Student: The target is an Actinomycetota protein containing an RNA polymerase sigma factor 70 region 4 type 2 domain: MSTLAQVIAALPEEERVVLTLFYLRSKTLNEIAGLLQVPESAVAAVLTSGRTRLTSTLVLSGLDSQR

The starting binder is a nanobody: QVQLQESGGGLVQAGGSLRLSCTTSGRTSGIRALSWFRQAPGEEREFVGAIRYITSRTDYADSVKGRFTISRDNAKNTFYLQMNSLKTEDTAVYYCAASTEYEGYGSEDFDYWGQGTQVTVSS

Computed backbone of the complex, before any changes:
């Protein structure tokens, strides 16, 4: 059984970094792109894949709160 | 579609240096890792090194650590393999490759490949 913390820790480093900057540090995609020195579109792609991986993992583990 | 093009190969004496370039184009926003592989005649493709696109973390095969360095220039959509202290064993066709996943550094983990550039190290 996977906890939320374990799911986050198991993400690829890039997804953890972008998710942390976006959700925990409240950075915009543009700010993250500047910090990482990559195009904004690349940041957006990583954010999307990170959210998808979290959602899929939480659904399979039964941790998904449908509120 | 991602397209990759290597350049910079050639003939160099042992102990010398050479820098390879790989230019990326197409739908590059999905790239997660960029890598160099090499293949000597009659052998399988061998991992040389990789750079993680977002974090710039690099990893190298043991046979090239300390001699080869990967870097990139995001403004030019180009990444590089700086090869120093070259040995005759480094003679091969060098390929750049791109992955859209976070799997591993086996050749099967890379989805897009360049045409290759020949590096020949003479004694």
């Amino acid at each position: 059984m996977s906890t939320l913390a374990q799911v986050i820790a198991a993400l690829p480093e890039e997804e953890r970094v972008v998710l942390t900057l976006f959700y925990l540090r409240s950075k915009t995609l543009n700010e993250i792109a500047g910090l990482l020195q990559v195009p904004e579109s690349a940041v957006a792609a990583v954010l999307t894949s990170g959210r998808t991986r979290l959602t899929s993992t939480l659904v399979l583990s039964g941790l998904d709160s449908q509120r | 579609q991602v397209q990759l093009q290597e350049s910079g190969g050639g003939l160099v004496q042992a102990g010398g240096s050479l820098r390879l370039s790989c230019t990326t184009s197409g739908r590059t926003s999905g790239i997660r890792a960029l890598s160099w592989f090499r293949q000597a005649p009659g052998e399988e493709r061998e991992f040389v090194g990789a750079i993680r696109y977002i974090t710039s973390r690099t990893d190298y095969a043991d046979s090239v650590k300390g001699r080869f360095t990967i870097s990139r220039d995001n403004a030019k959509n180009t990444f590089y393999l700086q090869m120093n202290s070259l040995k005759t064993e480094d003679t091969a066709v060098y390929y750049c490759a791109a992955s859209t996943e976070y799997e591993g550094y086996g050749s099967e983990d890379f989805d897009y490949w360049g045409q290759g550039t020949q590096v020949t190290v003479s004694s």

Where do they meet?

Tutor: Every structure and binding outcome here comes from a prediction model, not from measurement. Numbering runs sequentially along each chain, without an antibody scheme. The largely helical target site has an acidic stretch, Glu13, Glu14 and Glu15, beside nonpolar residues including Val38, Ala42 and Val46.

In the binder's CDR1 loop, Ser29 touches target Ser41 and Arg32 lies against target Val46. In CDR2, Arg52 and Arg57 form salt bridges with target Glu14 and Glu13 respectively, Thr55 rests on both glutamates, and Ile54 spans target Glu14 and the nonpolar patch. Tyr102 in CDR3 covers target Pro12, Glu14 and Glu15, and framework Asn74 hydrogen-bonds to the backbone of target Gln37. Each mutant is compared with the baseline, the best design so far.

Student: What does Ser29Leu + Arg52Tyr + Tyr102Lys do to the starting binder?

Tutor: Computed binding goes down sharply. Tyrosine at 52 cannot keep the salt bridge to target Glu14, and lysine at 102 lacks the ring that covers target Pro12. The mutant has no reliable placement, so its new contacts are unknown and any explanation is an inference.

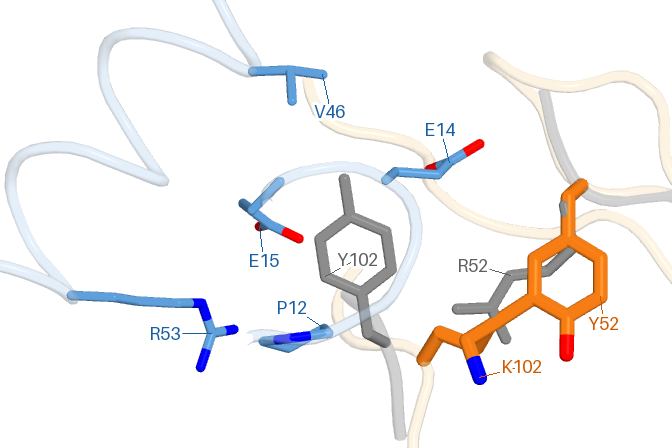
Binder edits Tyr102Lys and Arg52Tyr near target Pro12, Glu14 and Glu15, with old side chains gray, new ones orange and target residues blue. Dashes in these pictures mark polar contacts in a single prediction; the discussion ignores those that don't recur across predictions.

Student: And Ser29Met + Arg52Tyr + Tyr102Leu?

Tutor: A large predicted loss, with no dependable pose. Different side chains at 29 and 102 give the same result. Removing the positive charge beside target Glu14 is a shared suspect, but so is removing the binder's Tyr102 ring.

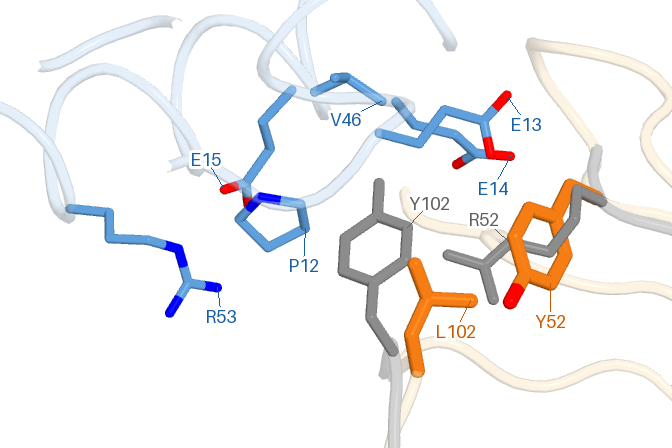
Tyr102Leu and Arg52Tyr beside target Pro12, Glu13, Glu14 and Glu15.

Student: What about Ser29Phe + Arg52His + Thr55Lys?

Tutor: The modelled interaction gets much weaker. Lysine might seem suited to the target's glutamates, but mostly neutral histidine probably loses the bridge to Glu14, and phenylalanine may crowd target Ser41. The geometry is too uncertain to tell.

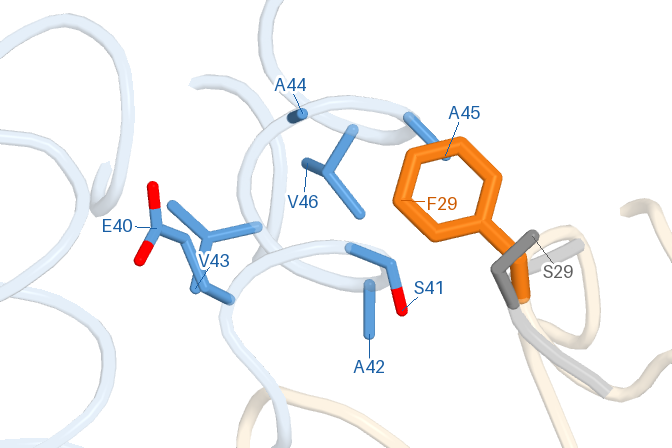
Ser29Phe, overlaid on the baseline pose, near target Glu40, Ser41 and Ala42.

Student: How does Ile54Val + Tyr102Leu fare?

Tutor: It is predicted to be very harmful, and no clear pose emerges. Both side chains shrink, which could loosen the fit of position 54 against target Val38, Ala42 and Val46, and of position 102 against target Pro12.

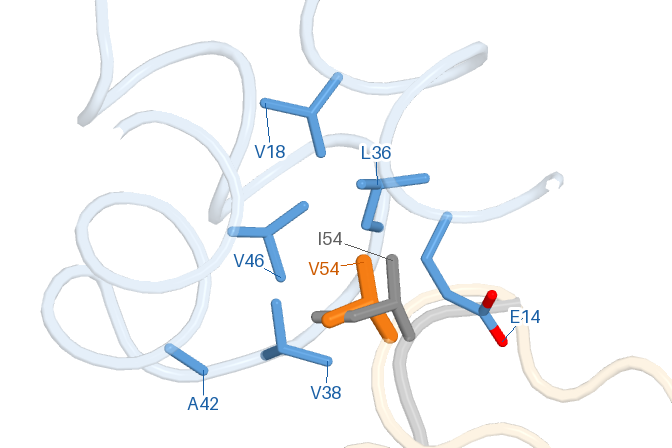
Ile54Val among target Glu14, Val38, Ala42 and Val46.

Student: Arg32Asn + Tyr102Glu?

Tutor: Computed binding goes down. The new contacts are unresolved, but asparagine has less reach toward target Val46, and glutamate at 102 brings a negative charge that target Glu14 and Glu15 would be expected to repel.

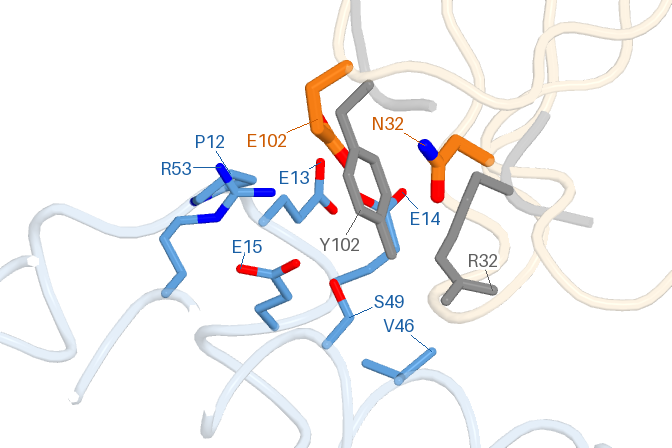
Tyr102Glu and Arg32Asn with target Glu14, Glu15 and Val46.

Student: What happens with Arg32Lys + Arg57Asn?

Tutor: There is a large predicted loss, without a trustworthy pose. Lysine preserves the charge at 32, though not arginine's shape. Asparagine at 57 is short and neutral, so it cannot form the salt bridge to target Glu13.

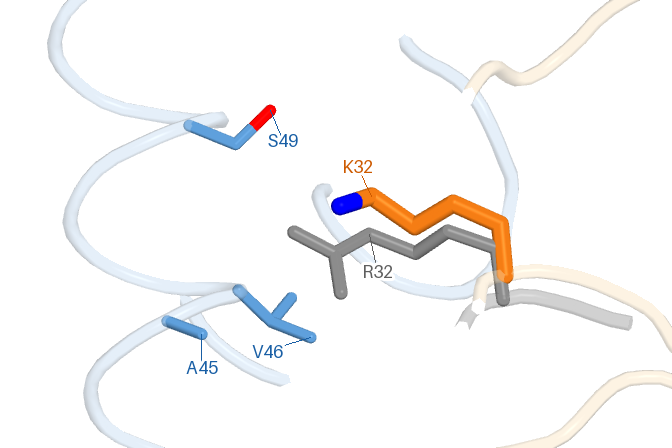
Arg32Lys near target Ala45, Val46 and Ser49.

Student: And Arg32Lys + Arg52Asn?

Tutor: Computed binding falls steeply. This time the charge paired with target Glu14 disappears, alongside the same edit next to target Val46. Either could matter, and the binder's position is too uncertain to separate them.

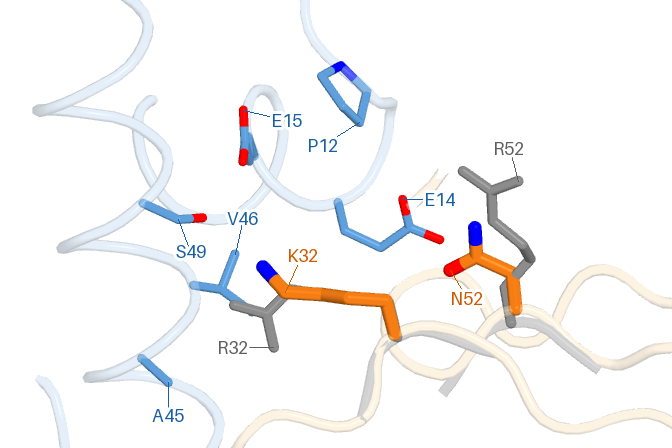
Arg32Lys and Arg52Asn, overlaid on the baseline pose, with target Glu14, Glu15 and Val46.

Student: What of Arg32Leu + Ile54Val + Tyr102His?

Tutor: The modelled interaction becomes far weaker, with no settled arrangement. Leucine could suit target Val46 in principle, but it removes a positive charge near an acidic site, while the smaller residues at 54 and 102 may cover less of the target.

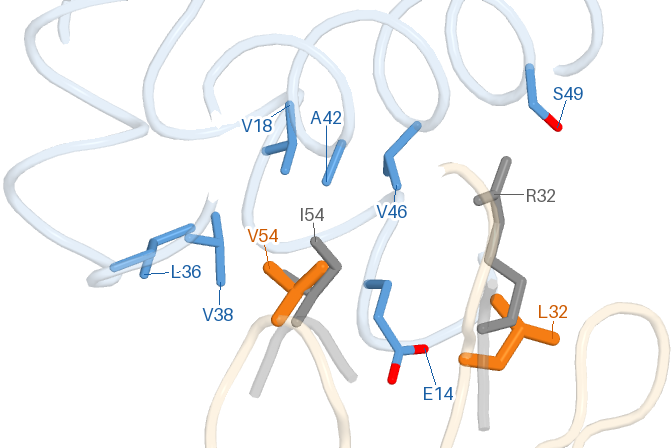
Ile54Val and Arg32Leu with target Val38, Ala42 and Val46.

Student: How about Arg52Tyr + Arg57Tyr?

Tutor: That pair is predicted to be strongly harmful. It removes the charges that pair with target Glu14 and Glu13. Tyrosine can donate a hydrogen bond to glutamate, but there is no credible pose to show it doing so.

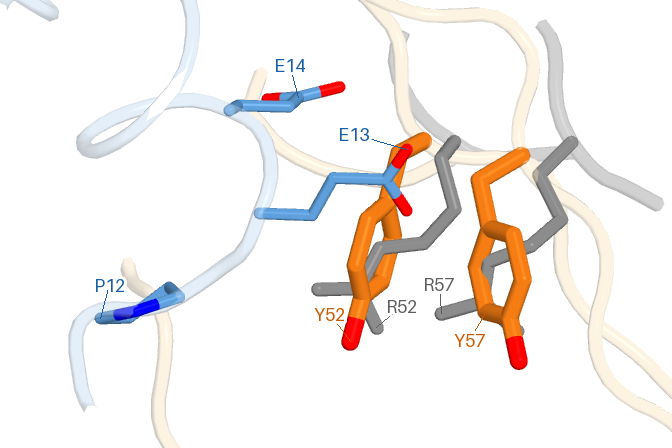
Arg52Tyr and Arg57Tyr beside target Pro12, Glu13 and Glu14.

Student: Ile54Met + Arg57Tyr?

Tutor: A large predicted loss, and the mutant cannot be placed reliably. Position 57 gives up its charge beside target Glu13, and flexible methionine may fit the nonpolar patch less snugly than branched isoleucine.

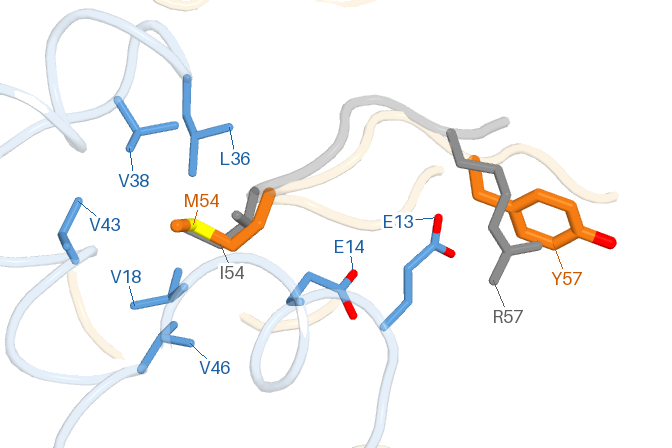
Ile54Met and Arg57Tyr with target Glu13, Glu14, Val38 and Val46.

Student: What does Ser29Asp + Thr55Leu + Tyr102Pro do?

Tutor: Computed binding goes up, and this mutant becomes the baseline. Binder Leu55 keeps threonine's contacts with target Glu13 and Glu14 and also reaches Val17, a natural partner for a longer nonpolar side chain. Binder Asp29 still touches target Ser41, while Pro102 retains only target Pro12.

The binder's unchanged Arg32 gains a salt bridge with target Glu15, although it also comes near the like charge of target Arg53. The added packing and charge pairing plausibly help, but no single edit can take the credit.

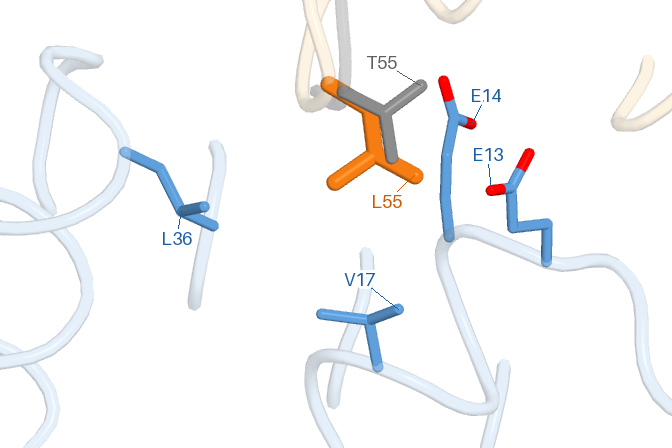
Thr55Leu with target Glu13, Glu14, Val17 and Leu36.

Student: From that baseline, what about Arg52Lys + Leu55Thr?

Tutor: The modelled interaction gets weaker, and the pose becomes uncertain. Returning to threonine probably gives up the reach to target Val17. Lysine keeps the charge at 52 but may meet target Glu14 differently, so the cause is ambiguous.

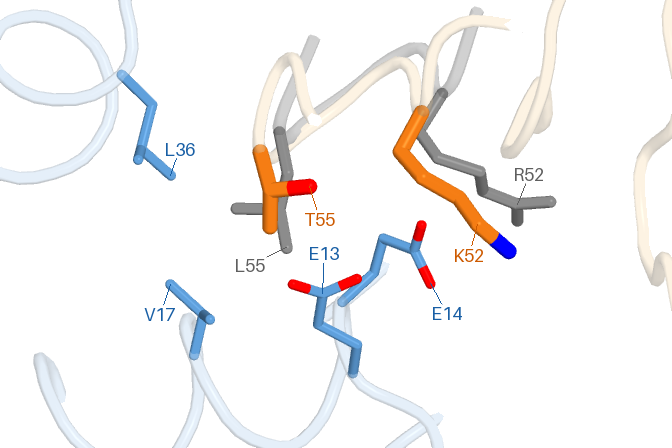
Leu55Thr and Arg52Lys near target Glu13, Glu14 and Val17.

Student: And Arg32Ser + Arg57Val + Glu103Arg?

Tutor: Computed binding drops a long way, leaving no dependable pose. In the baseline, binder Arg32 pairs with target Glu14 and Glu15, and Arg57 with target Glu13. A new arginine at 103, a position that only grazes target Pro12, apparently cannot make up for losing them.

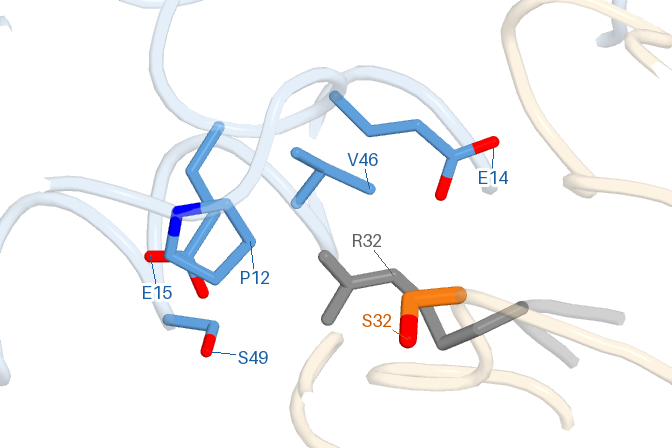
Arg32Ser with target Glu14, Glu15 and Val46.

Student: What comes of Ala33Ile + Tyr53Arg?

Tutor: A predicted gain, so both edits join the baseline. Binder position 33 has no steady target contact before or after. At binder position 53, tyrosine's packing against target Ala42 gives way to arginine's light touch on target Val38, Pro39 and Ala42. Binder Asp29 gains a hydrogen bond to target Ser41. The edited residues' own contacts do not explain the gain; a shift in loop shape is one possibility.

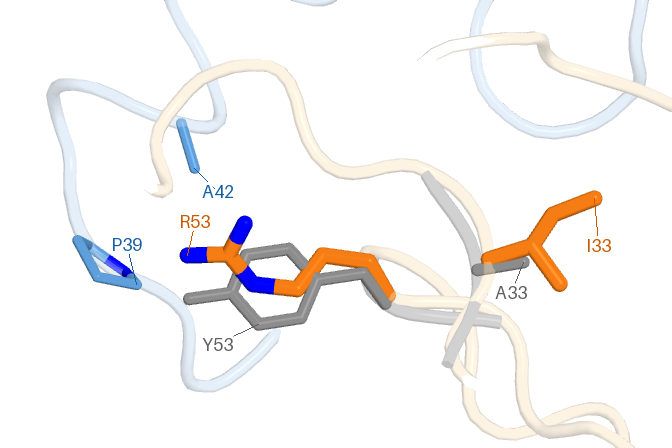
Tyr53Arg and Ala33Ile with target Pro39 and Ala42.

Student: How does Leu55Tyr + Pro102Leu compare?

Tutor: It is predicted to be very harmful, with the new contacts unresolved. Tyrosine may be too bulky where leucine fits against target Glu13, Glu14 and Val17. Replacing proline could also relax the CDR3 shape that meets target Pro12.

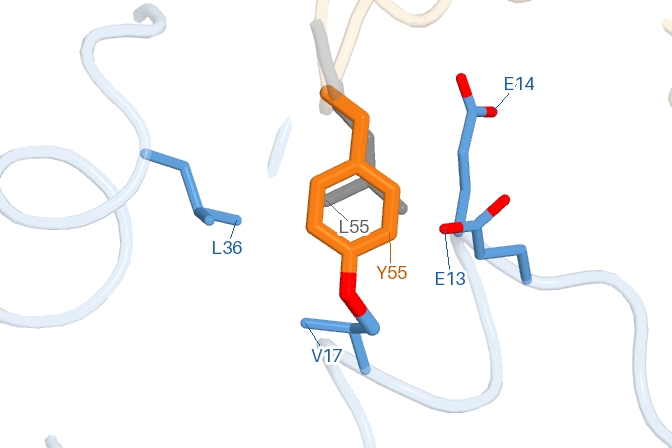
Leu55Tyr beside target Glu13, Glu14, Val17 and Leu36.

Student: What about Arg52Lys + Ser56Ala?

Tutor: The modelled interaction gets stronger, and both edits are carried forward. Binder Lys52 loses arginine's salt bridge and only brushes target Glu14, as does Ala56, where serine has no steady contact. However, that glutamate now hydrogen-bonds to the binder's backbone at Ile54 and Leu55, and regains a salt bridge with binder Arg32.

The edits may let Glu14 settle against the CDR2 backbone. Arg52Lys also appears in a predicted loss with Leu55Thr, so its own contribution is unclear, but a salt bridge from 52 is dispensable in this setting.

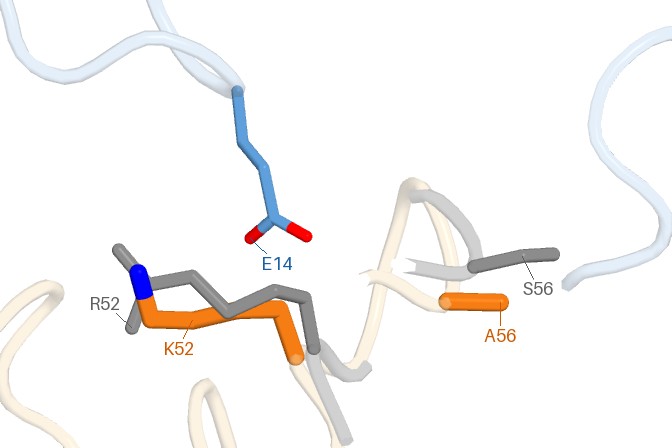
Arg52Lys and Ser56Ala around target Glu14.

Student: And Leu55Pro + Arg57His?

Tutor: A large predicted loss, with no convincing placement. Proline has no backbone NH to donate to target Glu14 and less reach toward target Val17. Histidine is also unlikely to sustain the salt bridge with target Glu13.

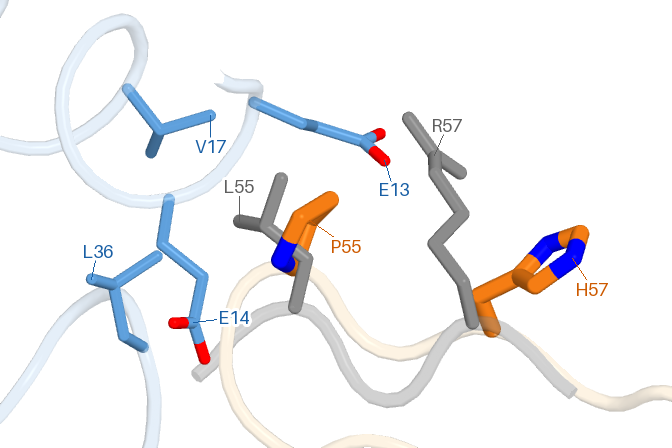
Leu55Pro and Arg57His with target Glu13, Glu14 and Val17.

Student: What does Asp29Tyr + Arg32Val do?

Tutor: Computed binding goes down heavily. Valine cannot replace the salt bridges to target Glu14 and Glu15, and bulky tyrosine may disrupt the hydrogen bond to target Ser41. Without a reliable pose, neither can be singled out.

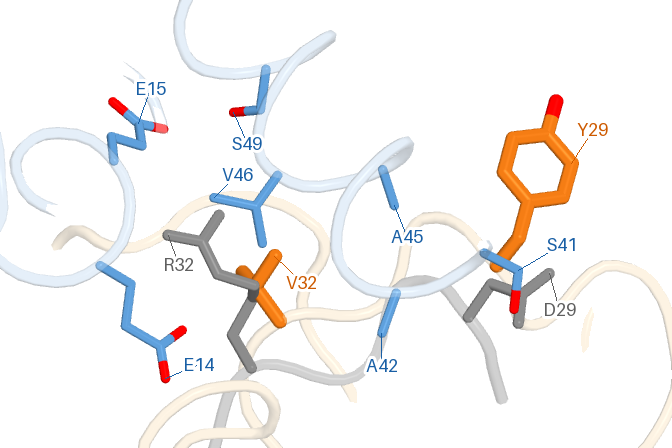
Arg32Val and Asp29Tyr near target Glu14, Glu15, Ser41 and Val46.

Student: Which design is best overall?

Tutor: The one carrying Ser29Asp + Ala33Ile + Arg52Lys + Tyr53Arg + Thr55Leu + Ser56Ala + Tyr102Pro. It shows a large predicted gain over the start, with moderate confidence in its modelled interface. Its sequence is: QVQLQESGGGLVQAGGSLRLSCTTSGRTDGIRILSWFRQAPGEEREFVGAIKRILARTDYADSVKGRFTISRDNAKNTFYLQMNSLKTEDTAVYYCAASTEPEGYGSEDFDYWGQGTQVTVSS

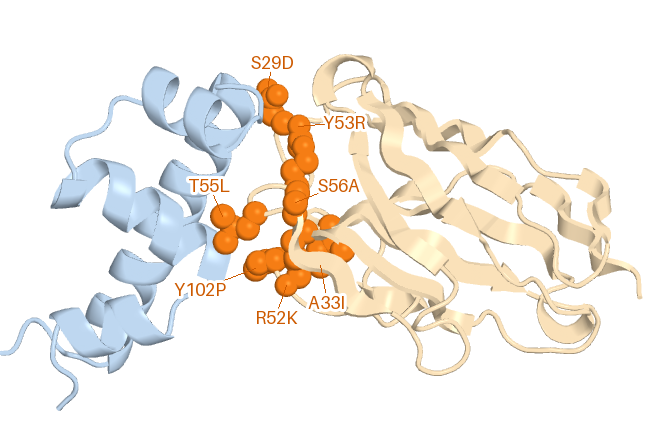
The final complex, with the target pale blue, the binder pale orange and side chains that differ from the start as orange spheres.

Student: So what does this target want from a binder?

Tutor: The predictions favor positive charge facing the acidic stretch, with nonpolar packing beside it. Binder Arg32 pairs with target Glu14 and Glu15, and binder Arg57 with target Glu13. The binder's aliphatic Ile54 covers target Ala42 and Val46, its Leu55 reaches target Val17, and both offer backbone hydrogen bonds to target Glu14. Around that core, the binder's small polar Asp29 meets target Ser41, its Asn74 meets the backbone of target Gln37, and its compact Pro102 rests on target Pro12.

The predictions disfavor combinations that replace the binder's arginines at 32 or 57, reshape Ile54, put a neutral residue at 52 or a bulky one at 29, or exchange Leu55 for threonine, tyrosine or proline. Because every mutant combines edits, these preferences are inferred from patterns across them.